Substitutions in a nanobody against a DUF2190 family protein

The target is a DUF2190 family protein from Bacteroidota: MAIADLTNEPNQVDTGNDSIVIVRNLDAVRGGRTLDVTGFTPEVIQAGHLIIKQTSNGEYKPMPISGSAYASLPAGHTYAGVLINTVLKSKPFAGIMTNGTVNDVAGPYPVTSAMKTAIDATEGLYITFRAD

The starting nanobody, numbered sequentially like the target rather than by an antibody scheme: QVQLVESGGGSVQAGGSLRLSCAASGYFSSIRHIAWFRQAPGKGDERVAVIVVADGYTNYADSVKGRFTISQDNAKNTVYLQMNSLKPEDTALYYCASRLGGSYHRDYDNWGQGTQVTVSS

Co-folded model of the target and the binder:
Amino acid sequence: MAIADLTNEPNQVDTGNDSIVIVRNLDAVRGGRTLDVTGFTPEVIQAGHLIIKQTSNGEYKPMPISGSAYASLPAGHTYAGVLINTVLKSKPFAGIMTNGTVNDVAGPYPVTSAMKTAIDATEGLYITFRAD
Amino acid sequence: QVQLVESGGGSVQAGGSLRLSCAASGYFSSIRHIAWFRQAPGKGDERVAVIVVADGYTNYADSVKGRFTISQDNAKNTVYLQMNSLKPEDTALYYCASRLGGSYHRDYDNWGQGTQVTVSS
Repeated sequence: MAIADLTNEPNQVDTGNDSIVIVRNLDAVRGGRTLDVTGFTPEVIQAGHLIIKQTSNGEYKPMPISGSAYASLPAGHTYAGVLINTVLKSKPFAGIMTNGTVNDVAGPYPVTSAMKTAIDATEGLYITFRAD
Repeated sequence: QVQLVESGGGSVQAGGSLRLSCAASGYFSSIRHIAWFRQAPGKGDERVAVIVVADGYTNYADSVKGRFTISQDNAKNTVYLQMNSLKPEDTALYYCASRLGGSYHRDYDNWGQGTQVTVSS
């Protein structure tokens, strides 16, 4: 590694992993969005996290998690994109990618085949999950 | 291969309802999602609704949100489009299309012939 390797330090992961997970960002939600983090337990929301939108009010949220996986998509929500840059839950101003490429093996939680199919079906999303 | 047959079109007054059916034959279990498209005179094709066959995830065009509902009956290999509060601008040829699993291209693989919906004032 050409950099000073602090191996698995959160700070290195916070900035370096964003560009590893987000391979190509072609389009995003303009101006970013503050995420509704109600009920989201981790203090850090990592790049590559799936972002959903509540259809009734337009609020953007991190996809809920259960243990080491994403939970079920809550009723009344659609997929809205992928978090571009790691954010703190205390400052959840998010860049949300709508068109681009994600490193399928580097993200914070596995994206299942079913989730990929639903994302592919979602109007305005053009996200490719590429394993390297 | 997969064959798609639409039915349920017809004429209705504004404010009325129709239910379209898209019956699929062949490899239904190979289908990732089924969508309803419409083509109105002087307009390009519009995807109005889509359903992911495996888990029932749906997505709608803004023009039909809250009025149209896509659903499926996997026992009958059939997808429905319930169209409520119809407006004259909903007048179009409605057709369904399917996208199979394992495909790298983004185009829909199979297309029905369509069923006409006419909404009068």

Every structure and binding outcome here is a computed prediction, not an experimental measurement.

Round 1. Q: What happens when the nanobody takes R32D in CDR1, A54E in CDR2 and R106H in CDR3? A: The combination is predicted to bind worse. In the starting design, Arg32 hydrogen-bonds to target Thr117, Arg106 forms a salt bridge with target Asp120 and rests against Tyr126, and Ala54 has no lasting contact. The variant cannot be placed reliably, and no single substitution can be blamed.

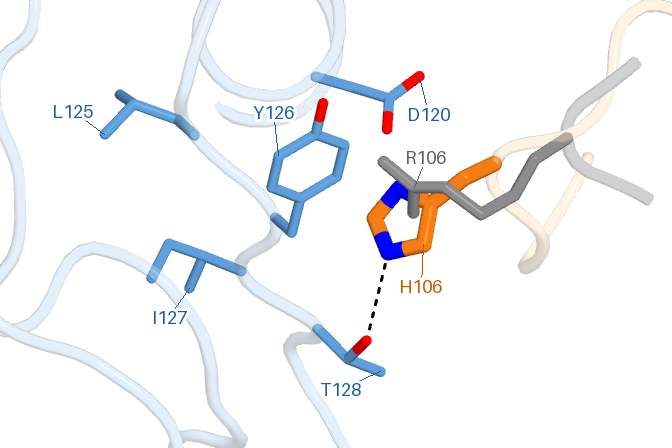
R106H near target Asp120 and Tyr126, with the old side chain gray, the new one orange and target residues blue. The close-ups each come from a single predicted structure, whose polar contacts are dashed; the description keeps to bonds found in a majority of the models.

Round 2. Q: What if A54E and R106H are paired with H33M in CDR1 instead? A: The modelled interaction gets stronger, and this becomes the parent sequence. Met33 lies against target Ala121, as histidine did, while Glu54 makes no consistent contact. His106 stays on target Tyr126 but gives up the salt bridge. Nonpolar methionine may suit alanine's methyl group better, though the three substitutions share the credit.

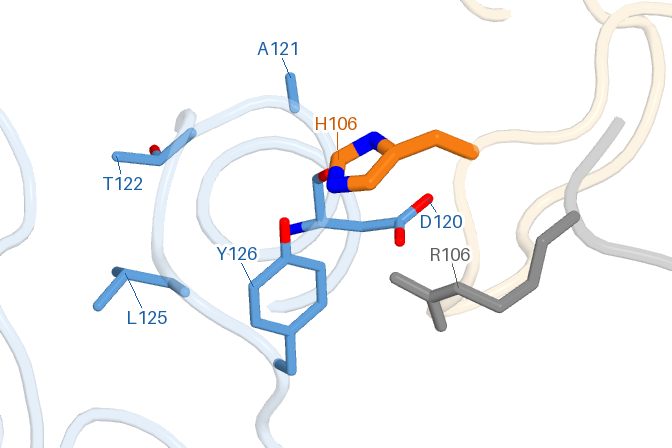
R106H near target Asp120 and Tyr126, with the old binder overlaid on the new pose.

Round 3. Q: How does V50L in CDR2 fare? A: It is predicted to destabilize the complex severely. Val50 sits against target Ala121, and with leucine no dependable binding mode emerges. Both side chains are hydrophobic, so the likely problem is fit: leucine reaches farther and branches differently. The parent sequence stays.

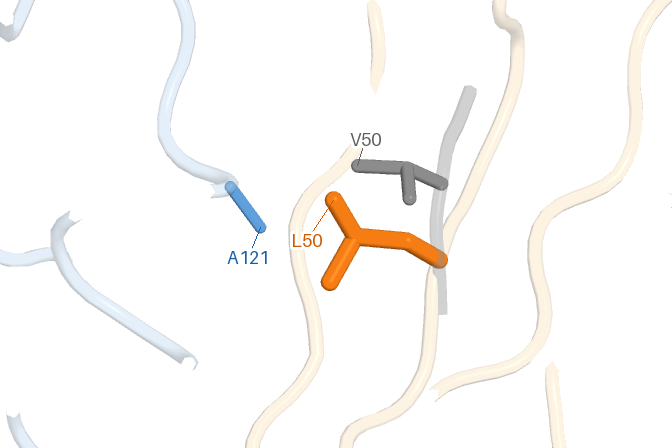
V50L beside target Ala121.

Round 4. Q: What does R99E in CDR3 do? A: This substitution is expected to reduce affinity sharply and is dropped. Arg99 forms a salt bridge with target Asp120, whereas the variant has no credible pose. Glutamate would put one negative charge beside another, plausibly turning attraction into repulsion.

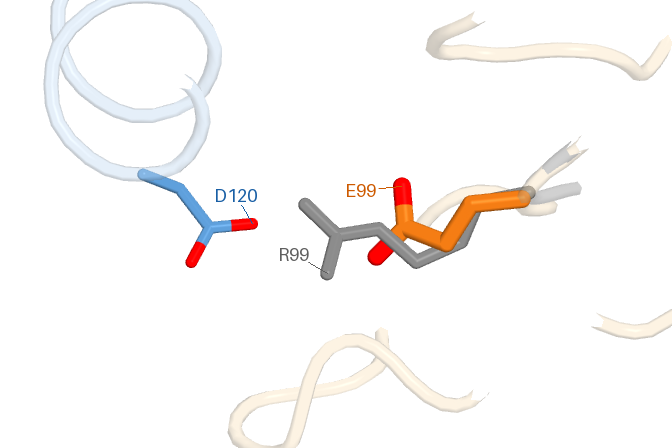
R99E near target Asp120, with the variant overlaid on the earlier pose.

Round 5. Q: What about Y57S in CDR2? A: The variant is predicted to bind far worse and is set aside. Tyr57 nestles against target Leu73, Thr78, Tyr79, Ala118 and Ala121, and hydrogen-bonds to Thr122 and the Tyr79 backbone. The serine variant's placement is uncertain. Serine keeps a hydroxyl, but probably lacks the reach and surface to replace the ring.

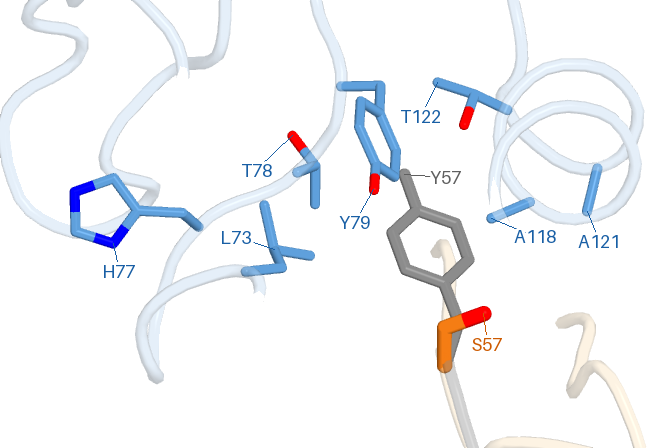
Y57S near target Leu73, Tyr79 and Thr122, overlaid on the earlier pose.

Round 6. Q: And Y57I, together with Y104H and H105Y in CDR3? A: The set is predicted to be strongly deleterious, leaving the parent sequence in place. No trustworthy pose results. Binder Tyr104 and His105 only graze target Asp120, so suspicion falls on losing Tyr57, although that change is not isolated here. Isoleucine is hydrophobic but offers neither a flat ring nor a side-chain hydrogen bond.

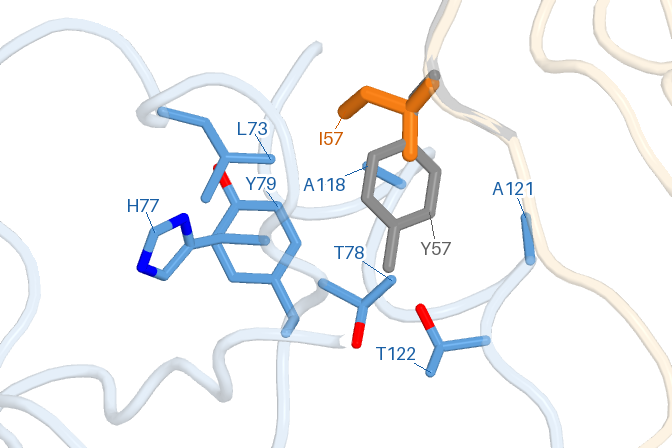
Y57I near target Leu73, Tyr79 and Thr122, overlaid on the earlier pose.

Round 7. Q: What follows from D55N in CDR2? A: It is expected to enhance affinity and joins the parent sequence. Asp55 only brushes target Ala114, while Asn55 brushes both Ala114 and Ala118. So small a change in contacts explains little. Perhaps a neutral amide is easier than a charged carboxylate to hold near this nonpolar face of the target's helix.

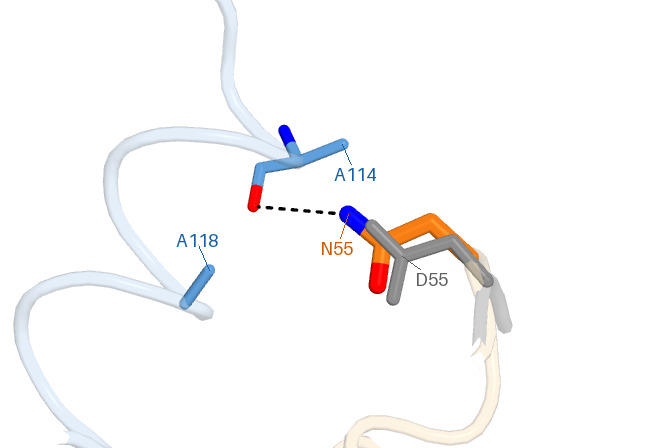
D55N beside target Ala114 and Ala118.

Round 8. Q: How does the complex respond to S103N in CDR3? A: The substitution is predicted to be neutral and is not kept. Ser103 has only a glancing contact with target Asp120, and Asn103 has no persistent partner. Binder Arg32 also stops packing against target Thr117. Apparently neither loss matters much.

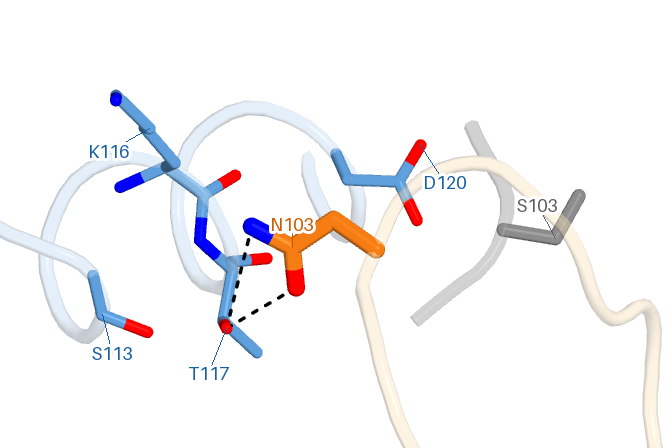
S103N near target Thr117 and Asp120, with the old binder overlaid on the new pose.

Round 9. Q: What does R32D do on its own? A: It is predicted to stabilize the complex and is carried forward. Asp32 lies against target Thr117, without arginine's hydrogen bond. Elsewhere, binder Met33 gains contact with target Asp120, Tyr57 regains Ala121, and framework Arg47 recovers a salt bridge to Glu123 seen in the starting design. The shorter side chain may let the interface settle. R32D also belongs to the set rejected in round 1, so its effect seems to depend on context, possibly on Met33 or Asn55.

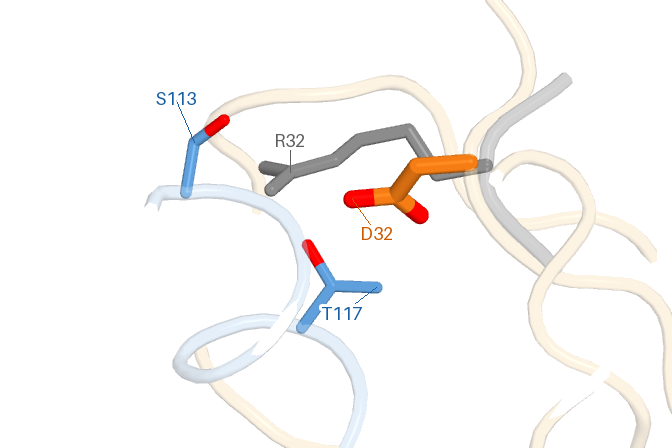
R32D beside target Ser113 and Thr117.

Round 10. Q: What comes of V52D and Y57R in CDR2, with H106N in CDR3? A: The modelled interaction gets much weaker, and none is retained. In the parent sequence, Val52 covers target Thr117 and Ala118, Tyr57 makes its broad contacts, and His106 touches Tyr126 and hydrogen-bonds to the Asp120 backbone. The variant finds no convincing position. Placing two charges on largely nonpolar surface may be costly, but the effects cannot be separated.

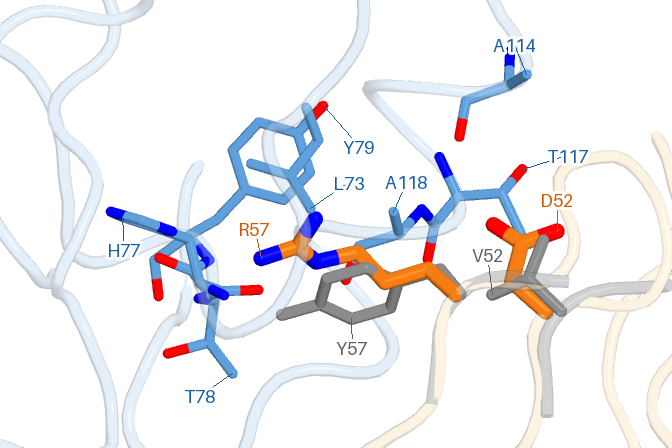
Y57R and V52D near target Tyr79, Thr117 and Ala118, overlaid on the earlier pose.

Round 11. Q: How do E54K, Y57F and N59Y, all in CDR2, perform together? A: They are predicted to bind much worse as a set and are discarded. Binder Glu54 by now contacts target Ala114, while Asn59 rests on Thr122 and hydrogen-bonds to the Glu123 backbone. The variant's pose is unresolved. Phenylalanine keeps the ring but lacks tyrosine's hydroxyl; the charge reversal at 54 or added bulk at 59 could equally be responsible.

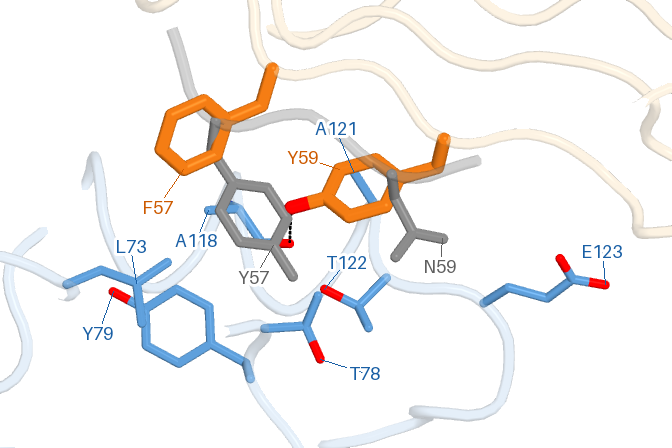
Y57F and N59Y near target Tyr79, Thr122 and Glu123.

Round 12. Q: What is the effect of Y104S in CDR3? A: Predicted binding is about the same, so the parent sequence stands. Neither Tyr104 nor Ser104 holds a contact with the target. Unlike at position 57, trading tyrosine for serine here appears to remove nothing the interface uses.

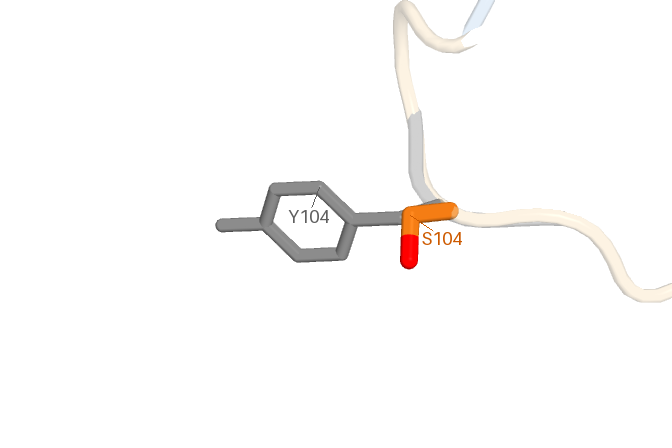
Y104S, with no target residue close enough to be drawn.

Round 13. Q: And V52Q in CDR2? A: A large drop in affinity is expected, and valine stays. Val52 fits against Thr117 and Ala118 on the target's helix, while the glutamine variant cannot be positioned with confidence. A longer, polar side chain probably crowds this spot or buries an amide without partners.

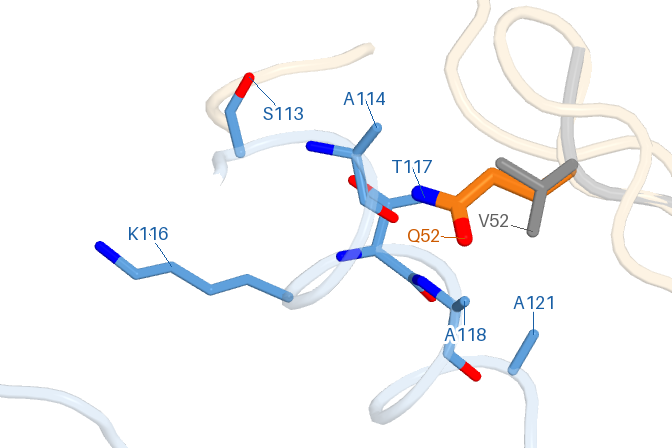
V52Q near target Thr117 and Ala118, overlaid on the earlier pose.

Round 14. Q: What if V52Q comes with Y57N and T58K, also in CDR2? A: The trio is predicted to destabilize the complex greatly and is rejected. Again no reliable pose appears. Binder Thr58 only skims target Thr78, whereas Val52 and Tyr57 are closely engaged. V52Q is predicted to be damaging alone, so this round says little about the other two.

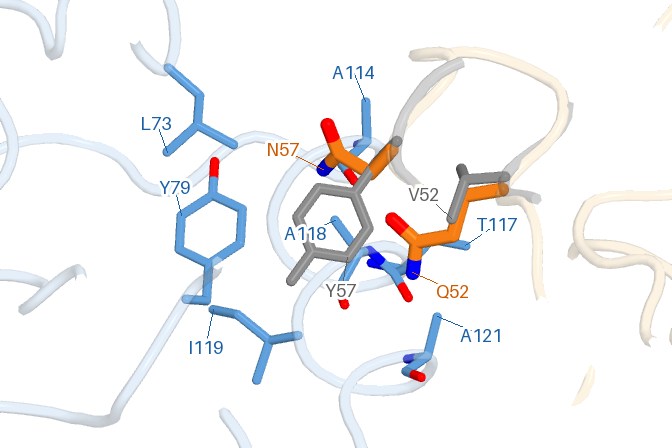
Y57N and V52Q near target Tyr79, Thr117 and Ala118, overlaid on the earlier pose.

Round 15. Q: What happens with H106R, which restores the starting residue? A: The modelled interaction is essentially unchanged, and His106 is kept. Arginine preserves the contact with target Tyr126 and the hydrogen bond to the Asp120 backbone, adding a salt bridge to Asp120 and a hydrogen bond to the Leu125 backbone. However, neighbouring binder His105 loses its hydrogen bond to target Thr128. The gains and the loss may cancel.

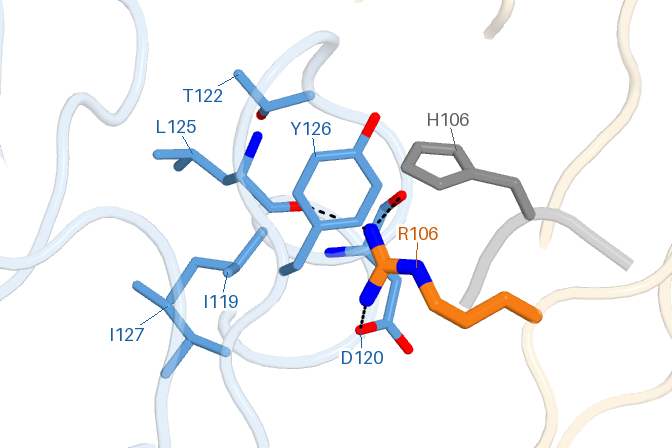
H106R near target Asp120, Leu125 and Tyr126.

Round 16. Q: How does Y57H fare? A: It is predicted to be highly deleterious and is not adopted. The variant lacks a well-defined pose. Histidine is aromatic and can hydrogen-bond, but its smaller, more polar ring probably cannot both cover target Leu73, Thr78 and Tyr79 and reach tyrosine's hydrogen-bond partners.

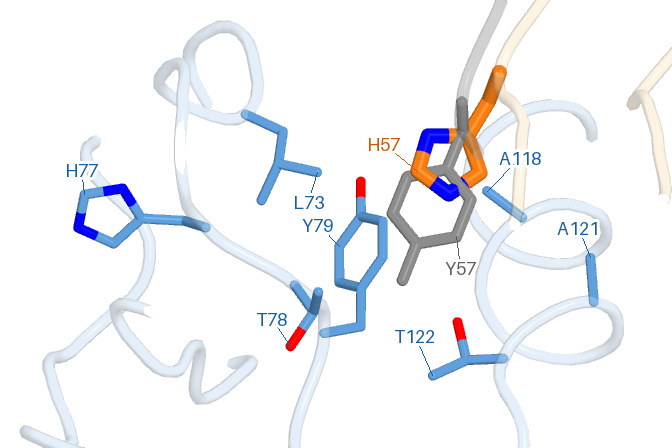
Y57H near target Leu73, Thr78, Tyr79 and Thr122.

The best design overall is the parent sequence from round 9, carrying R32D, H33M, A54E, D55N and R106H. It is predicted to bind far better than the starting nanobody, with a confidently modelled interface: QVQLVESGGGSVQAGGSLRLSCAASGYFSSIDMIAWFRQAPGKGDERVAVIVVENGYTNYADSVKGRFTISQDNAKNTVYLQMNSLKPEDTALYYCASRLGGSYHHDYDNWGQGTQVTVSS

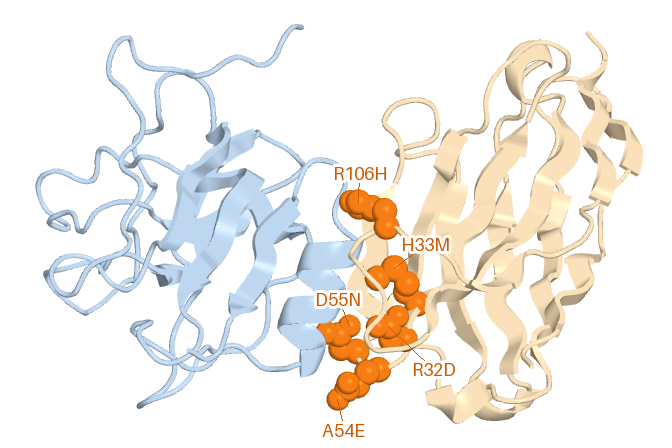
The final complex, with the target pale blue, the binder pale orange and side chains that differ from the start as orange spheres.

What does this target want from a binder? The predictions favor snug, mostly nonpolar coverage of its helix around Thr117, Ala118 and Ala121, using compact valines at binder positions 50 and 52, accompanied by Met33. They favor tyrosine at 57, combining broad packing with hydrogen bonds to target Tyr79 and Thr122, and a positive charge at 99 facing target Asp120.

Binder Arg47 and Asn59 engage target Glu123, and His105 contacts the strand from Tyr126 to Thr128, though none is tested alone. Histidine and arginine serve about equally at 106. In this background, the predictions prefer aspartate to arginine at 32 and asparagine to aspartate at 55, while 103 and 104 tolerate the changes tried. They argue against longer side chains at 50 or 52, a negative charge at 99, and replacing Tyr57.